The surface we are looking at, on the molybdenum cofactor biosynthesis protein MoaE, is an exposed strand edge with a hydrophobic patch beside it and acidic residues around the rim. A 75-residue minibinder pairs one of its strands with that edge and lays a helix across the patch. Every structure and outcome here is a computational prediction, untested by experiment.

Here is the target: MNLVERSEVTETTLDTASLRAAVTAADAGAVVVFEGVVRDHDPEATGQVTGLEYTAHPDATTFLREIIAEANTEVHNELDHGPLPVRVVAAHRIGHLEVGDTALFVAVSAAHRQEAFAVCSNVVEEIKARVPIWKLQFGAEGSTWVGI

And here is the starting binder: MNSAEKPFKRVFTIVLGREVKNVRIEPLNDGTLFRVIIDGELYLLEIEKKKIGVYWFKLRNLKTGRTDRFILEKS

The predicted pose of the binder on its target:
């Protein structure tokens, strides 16, 4: 069974060094990291935006844990690799974020690169498809959106 | 829309700038207009635009006319 080292949804700045370290192991020759970073261009929200926040369903942490385990297991079953573990950590920051802040951090370690890449890719895609966390962009009272 | 009411409690708390305790959401048409009751106040929630995973909303308080707009995008 694959091992999840850390899975969290938090309102505080992600400790990416700690999260990255959690997948380091002597038997893991490959590490893949994904960072979802808040950027300064959002064509959907130009104009009247006065606030940006990530918001989550109250059970989001449980959903994140389950998604990671399922996504890791799916790749493990497909790749027919040996007995060495694949380690996954994932953290999503919610609340108020600024441009340049990391909103999502995923790190995967495995014996070899094929598995590390495949698991990381599947985990990230499943998180984005299924985790009940949303980027909320909003304007002041009475605002309108460009292009509507 | 029972499962949708839980996430919208947090969304409306943020959008309205005050704690929201109770939300009821009821569709008025086939997917773009909703009657919403937020802590006893009546609102109209409209999807002004959508694409896969991204929704543009307008929330209007029917008593005061205050209108708030927000975009929800899956993370």
């Amino acid at each position: 069974m694959n091992l999840v080292e850390r899975s969290e949804v938090t309102e505080t700045t992600l400790d990416t060094a700690s999260l990255r370290a959690a997948v380091t192991a002597a038997d893991a020759g490959a590490v893949v990291v994904f960072e979802g970073v808040v950027r300064d261009h959002d064509p959907e929200a130009t104009g009247q935006v006065t606030g940006l926040e990530y918001t989550a369903h109250p059970d989001a942490t449980t959903f994140l844990r389950e998604i990671i385990a399922e996504a890791n297991t799916e790749v493990h079953n497909e790749l027919d690799h040996g007995p060495l573990p694949v380690r996954v950590v994932a953290a999503h920051r919610i609340g108020h974020l600024e441009v340049g802040d990391t909103a999502l951090f995923v790190a995967v370690s495995a014996a070899h690169r094929q598995e590390a890449f495949a698991v990381c890719s599947n985990v990230v895609e499943e998180i984005k498809a299924r985790v009940p966390i949303w980027k909320l962009q909003f304007g002041a009272e009475g605002s309108t959106w460009v292009g509507i | 829309m029972n499962s949708a009411e839980k996430p919208f409690k947090r969304v409306f708390t943020i959008v309205l700038g005050r704690e929201v305790k109770n939300v009821r959401i009821e569709p008025l048409n086939d997917g773009t207009l909703f009657r919403v009751i937020i802590d006893g106040e009546l609102y109209l929630l409209e999807i002004e635009k959508k694409k896969i995973g991204v929704y543009w909303f307008k929330l209007r308080n029917l008593k005061t006319g205050r209108t708030d707009r927000f975009i929800l995008e899956k993370s």

Each step mutates the best binder so far, which we call the parent sequence.

We begin with Arg10 to Ala and Glu48 to Arg. On the binder's helix, Arg10 forms a salt bridge with target Glu53; Glu48, on a strand, has no consistent partner. Predicted affinity falls sharply. The variant cannot be placed reliably on the target, and we cannot tell which mutation is responsible.

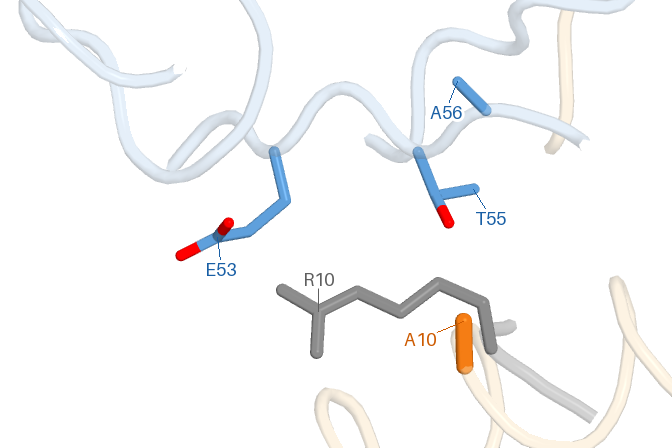
Arg10 to Ala near target Glu53, Thr55 and Ala56, with the old side chain gray, the new one orange and the target blue. The close-ups each come from a single predicted structure, whose polar contacts are dashed; the description keeps to bonds found in a majority of the models.

Next come Arg10 to His, Leu72 to Met and Glu73 to Tyr. Arg10 pairs with target Glu53; on the pairing strand, Leu72 rests against target Trp134 and Leu136, and Glu73 bridges to Lys135. The variant is expected to be a weaker binder, with no dependable structure to show why.

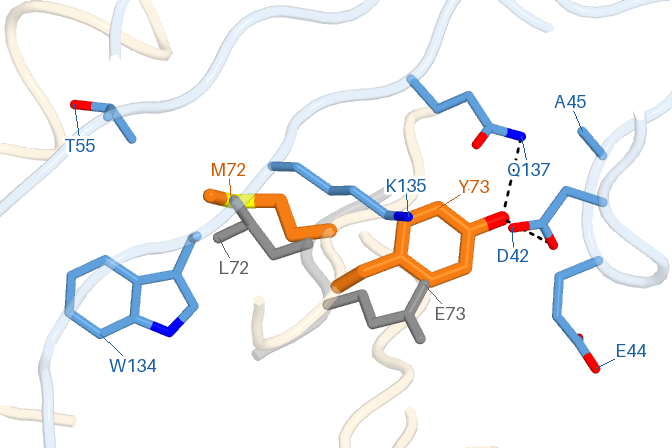
Glu73 to Tyr and Leu72 to Met near target Trp134 and Lys135.

On the same strand, we change Asp68 to Glu, Phe70 to Ile and Ile71 to Val. Asp68 grazes a target loop, Phe70 covers target Leu136 and Phe138, and Ile71 meets target Ala45 and Trp145. The modelled interaction gets weaker. Its geometry is uncertain, but smaller side chains may cover these hydrophobic residues less well.

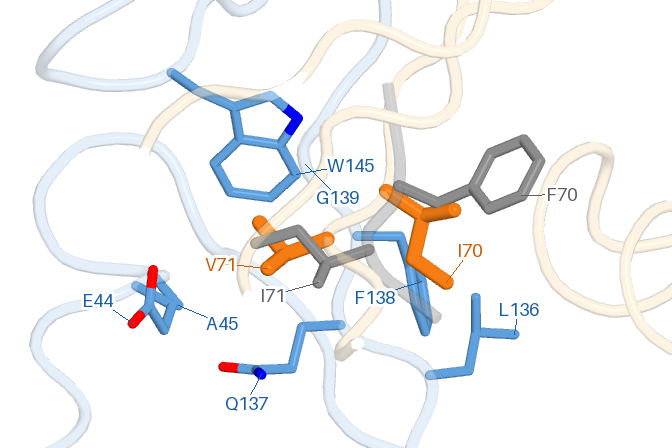
Ile71 to Val and Phe70 to Ile, overlaid on the parent complex near target Leu136, Phe138 and Trp145.

Now take Pro7 to Phe and Ser75 to Ile. Pro7, in the helix, touches target His57 and Trp134, while the terminal Ser75 hydrogen-bonds to target His92. This variant is predicted to bind more tightly and becomes the parent sequence. Phe7 additionally reaches target Thr55 and Ala56, and Ile75 lies against target Tyr54, Ile133 and Lys135. Either may help by burying more surface.

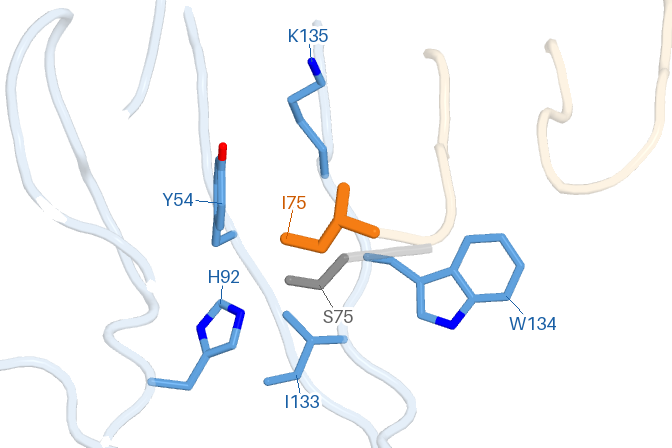
Ser75 to Ile among target Tyr54, His92, Ile133 and Lys135.

Gly53 to Asn alters a binder loop that only brushes target Trp134. Predicted affinity holds about level, so the parent sequence stays. The asparagine is equally peripheral, which probably explains the indifference.

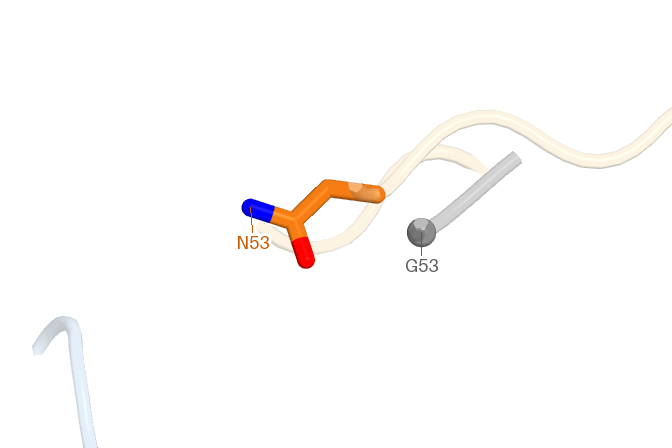
Gly53 to Asn, with no target residue near enough to draw.

The next step combines Glu48 to Ile and Glu73 to Asp. Glu48 skims target Trp145, and Glu73 has its salt bridge to target Lys135. The pair underperforms in silico. Ile48 finds target Ile148, but the shorter Asp73 loses the bridge while staying near target Asp42, possibly leaving that repulsion uncompensated.

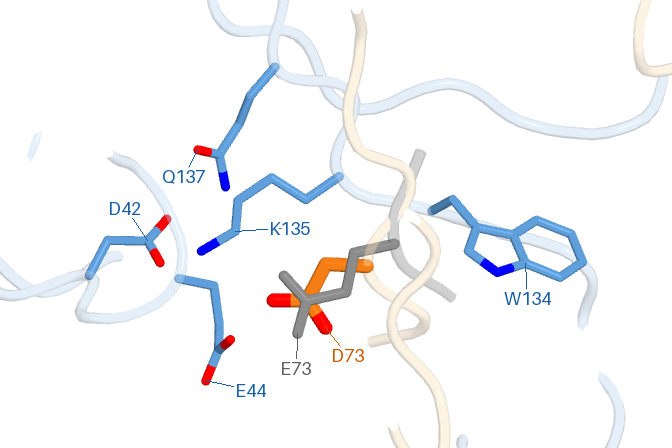
Glu73 to Asp near target Asp42, Glu44 and Lys135.

What about Ile71 to Lys with Glu73 to Gln? The old side chains contact target Trp145 and Lys135, respectively. The modelled interaction is about as strong, and neither is kept. Lys71 bridges to target Asp42 and Glu44, while Gln73 sheds both its salt bridge and its repulsion. Both retain their backbone hydrogen bonds, and the charge effects may cancel.

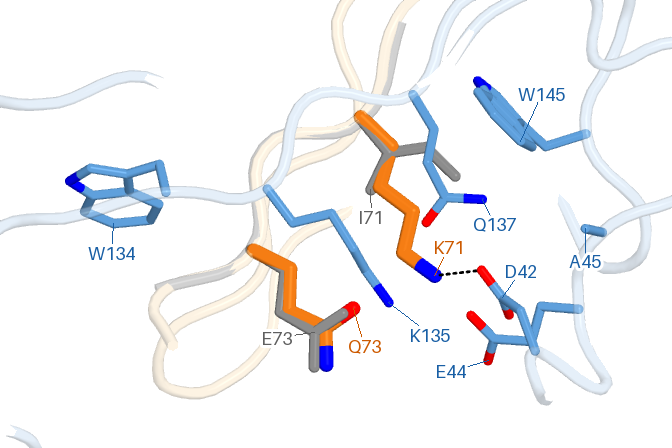
Ile71 to Lys and Glu73 to Gln near target Asp42, Glu44, Lys135 and Trp145.

Back on the helix, we try Arg10 to Val. In the current parent sequence, this arginine pairs with target Glu11. Predicted affinity rises, and the valine is carried forward. It sits against target Pro58, and binder Lys6 now touches target His57. A compact nonpolar group seems to suit this spot better than a long charged one.

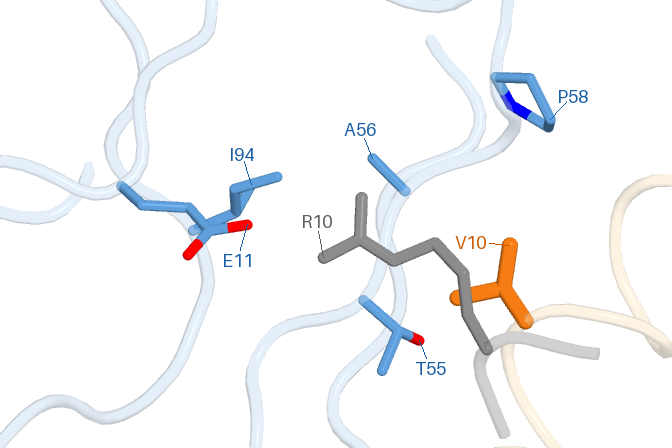
Arg10 to Val near target Glu11, Thr55 and Pro58.

Then we have Glu48 to Ile with Leu72 to Lys. Glu48 now touches target Ile148, and Leu72 covers target Trp134 and Leu136. The variant is predicted to bind much more weakly, and no clear arrangement emerges. Burying a charge on that hydrophobic patch is a plausible cause, though this step does not isolate it.

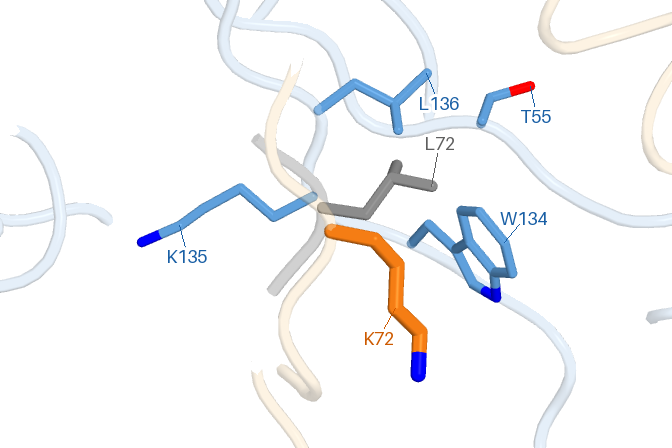
Leu72 to Lys beside target Trp134 and Leu136.

Consider Glu48 to Tyr and Trp56 to Asn. Both old strand residues touch target Ile148, and Trp56 also meets target Glu44. Predicted affinity hardly moves, and the parent sequence stands. Both positions largely lose contact, but binder Lys50 gains a salt bridge to target Glu44, perhaps compensating.

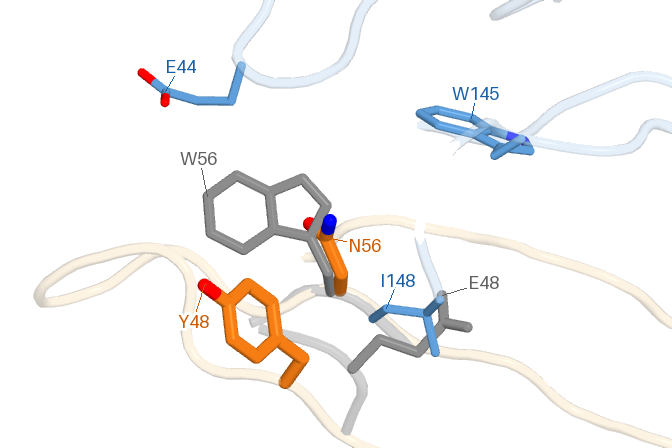
Trp56 to Asn and Glu48 to Tyr near target Glu44, Trp145 and Ile148.

Another step joins Val10 to Ile, Lys49 to Tyr and Trp56 to Met. Val10 contacts target Pro58, Lys49 grazes target Gly147, and Trp56 leans on target Glu44 and Ile148. The variant performs comparably in silico and is set aside. Ile10 keeps its partner, Tyr49 has no lasting one, and Met56 meets target Trp145 and Ile148, apparently an even trade.

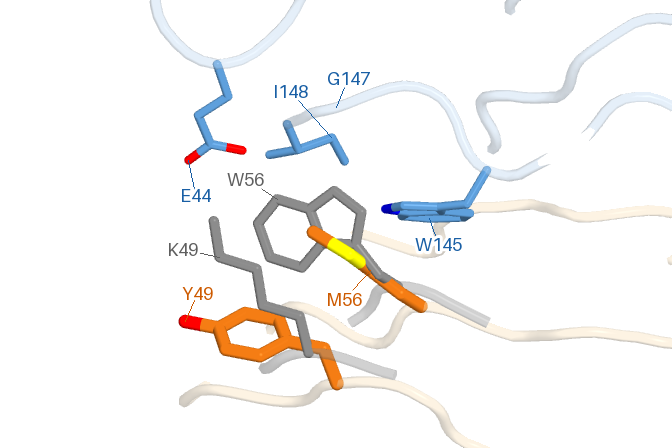
Trp56 to Met and Lys49 to Tyr near target Trp145, Gly147 and Ile148.

We turn to Lys6 to Met, Ile14 to Gln and Arg69 to His. Lys6 touches target His57 and Pro58; Ile14, further along the helix, spans target Glu53, Thr55, Leu136 and Phe138; Arg69 hydrogen-bonds to target Gly139 and Ser143. Binding is predicted to be similar, so nothing is kept. Met6 preserves its contacts, Gln14 hydrogen-bonds to target Thr55, and His69 loses its hydrogen bonds but reaches target Ile148. Gains and losses may balance.

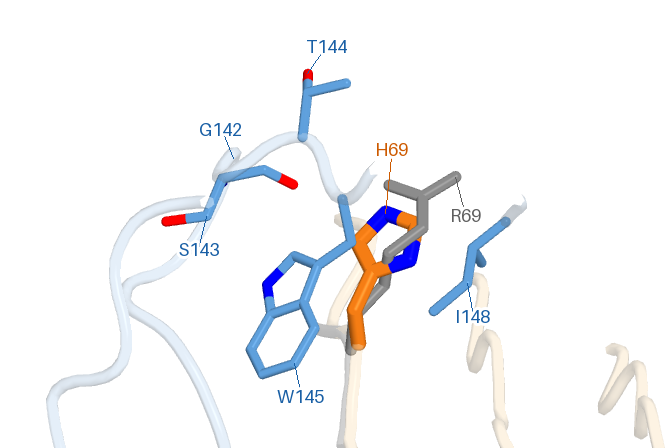
Arg69 to His near target Ser143, Trp145 and Ile148.

Now come Ile14 to Lys, Thr67 to Tyr and Asp68 to Trp. Ile14 lies between target Glu53 and the hydrophobic patch, Thr67 makes a backbone hydrogen bond with target Gly142, and Asp68 scarcely reaches target Glu141. The modelled interaction gets stronger, giving a new parent sequence. Lys14 keeps the packing and adds a salt bridge to target Glu53, while Tyr67 and Trp68 rest on target Gly142 and Glu141. Lysine's nonpolar stem and charged tip plausibly suit this boundary, but its share is not isolated.

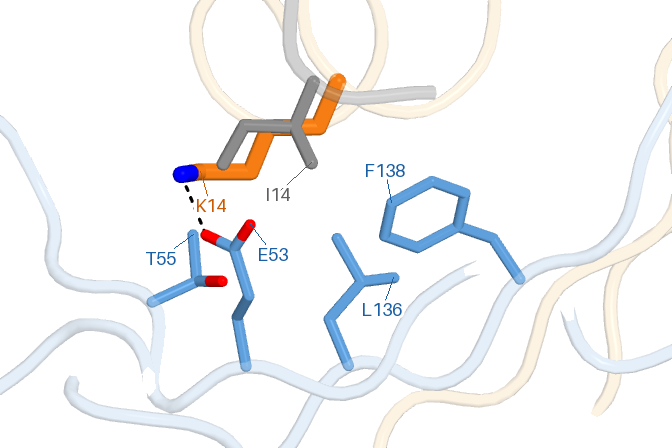
Ile14 to Lys among target Glu53, Thr55, Leu136 and Phe138.

Leu72 to Asp changes only the residue lying on target Trp134 and Leu136. Predicted affinity falls steeply, and the binder has no trustworthy placement. The likely reason is that a short, charged side chain cannot replace leucine's hydrophobic packing, which also fits the lysine result.

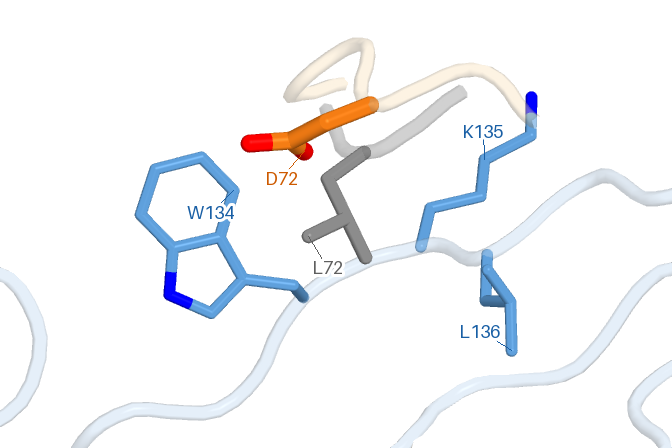
Leu72 to Asp, overlaid on the parent complex beside target Trp134, Lys135 and Leu136.

Next we pair Glu26 to Gln with Tyr67 to Thr. Glu26 has no regular target contact, and Tyr67 sits on target Gly142. The modelled interaction is essentially unchanged, and we keep the parent sequence. Thr67 still makes the backbone pairing, suggesting that the tyrosine ring contributes little.

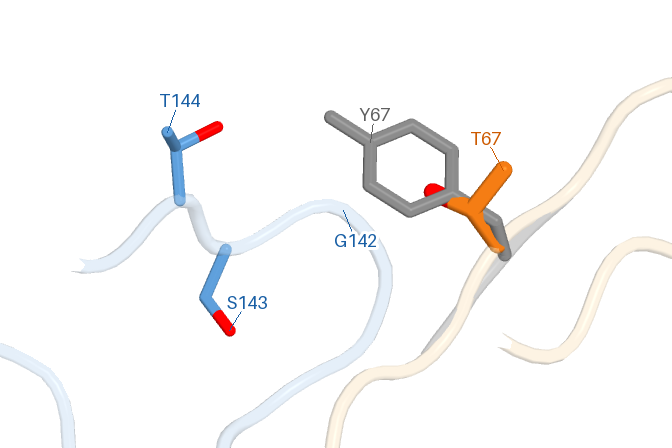
Tyr67 to Thr near target Gly142, Ser143 and Thr144.

Take Phe7 to Gln with Arg69 to Glu. Phe7 covers target Thr55, Ala56, His57 and Trp134, while Arg69 now only skirts the loop around target Gly139. The result is expected to be a weaker binder. Gln7 holds only target His57, although Glu69 gains backbone hydrogen bonds to target Gly139 and Ala140. Lost aromatic packing or added negative charge near an acidic rim could be responsible.

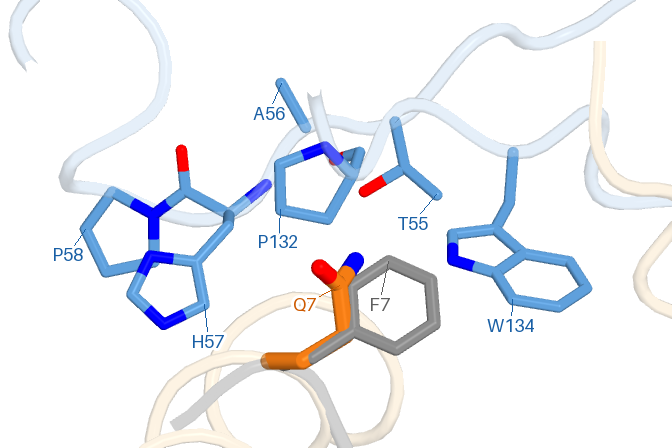
Phe7 to Gln near target Thr55, Ala56, His57 and Trp134.

The best design overall carries Phe7, Val10, Lys14, Tyr67, Trp68 and Ile75, and is predicted to bind far more tightly than the starting binder.

Its sequence is: MNSAEKFFKVVFTKVLGREVKNVRIEPLNDGTLFRVIIDGELYLLEIEKKKIGVYWFKLRNLKTGRYWRFILEKI

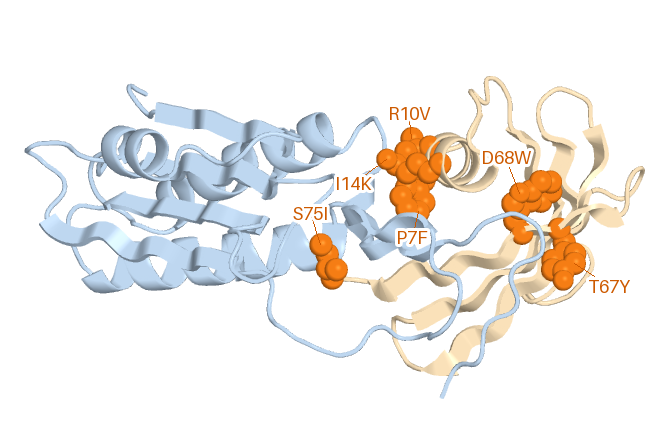
The whole final complex, with the target pale blue, the binder pale orange and side chains that differ from the start as orange spheres.

So what does this target want? The predictions favor a binder strand whose backbone, at positions 71 and 73, pairs with target Gln137 and Lys135, with hydrophobic Phe70 and Leu72 covering target Trp134, Leu136 and Phe138. On the helix they favor a branched nonpolar residue at 10. With less certainty, since these mutations arrive in groups, they favor an aromatic at 7, a lysine at 14 facing target Glu53, and bulky nonpolar residues at 68 and 75. Binder positions 53, 56 and 67 appear tolerant. The predictions argue against trimming 70 and 71 together and, most clearly, against putting a charge at 72.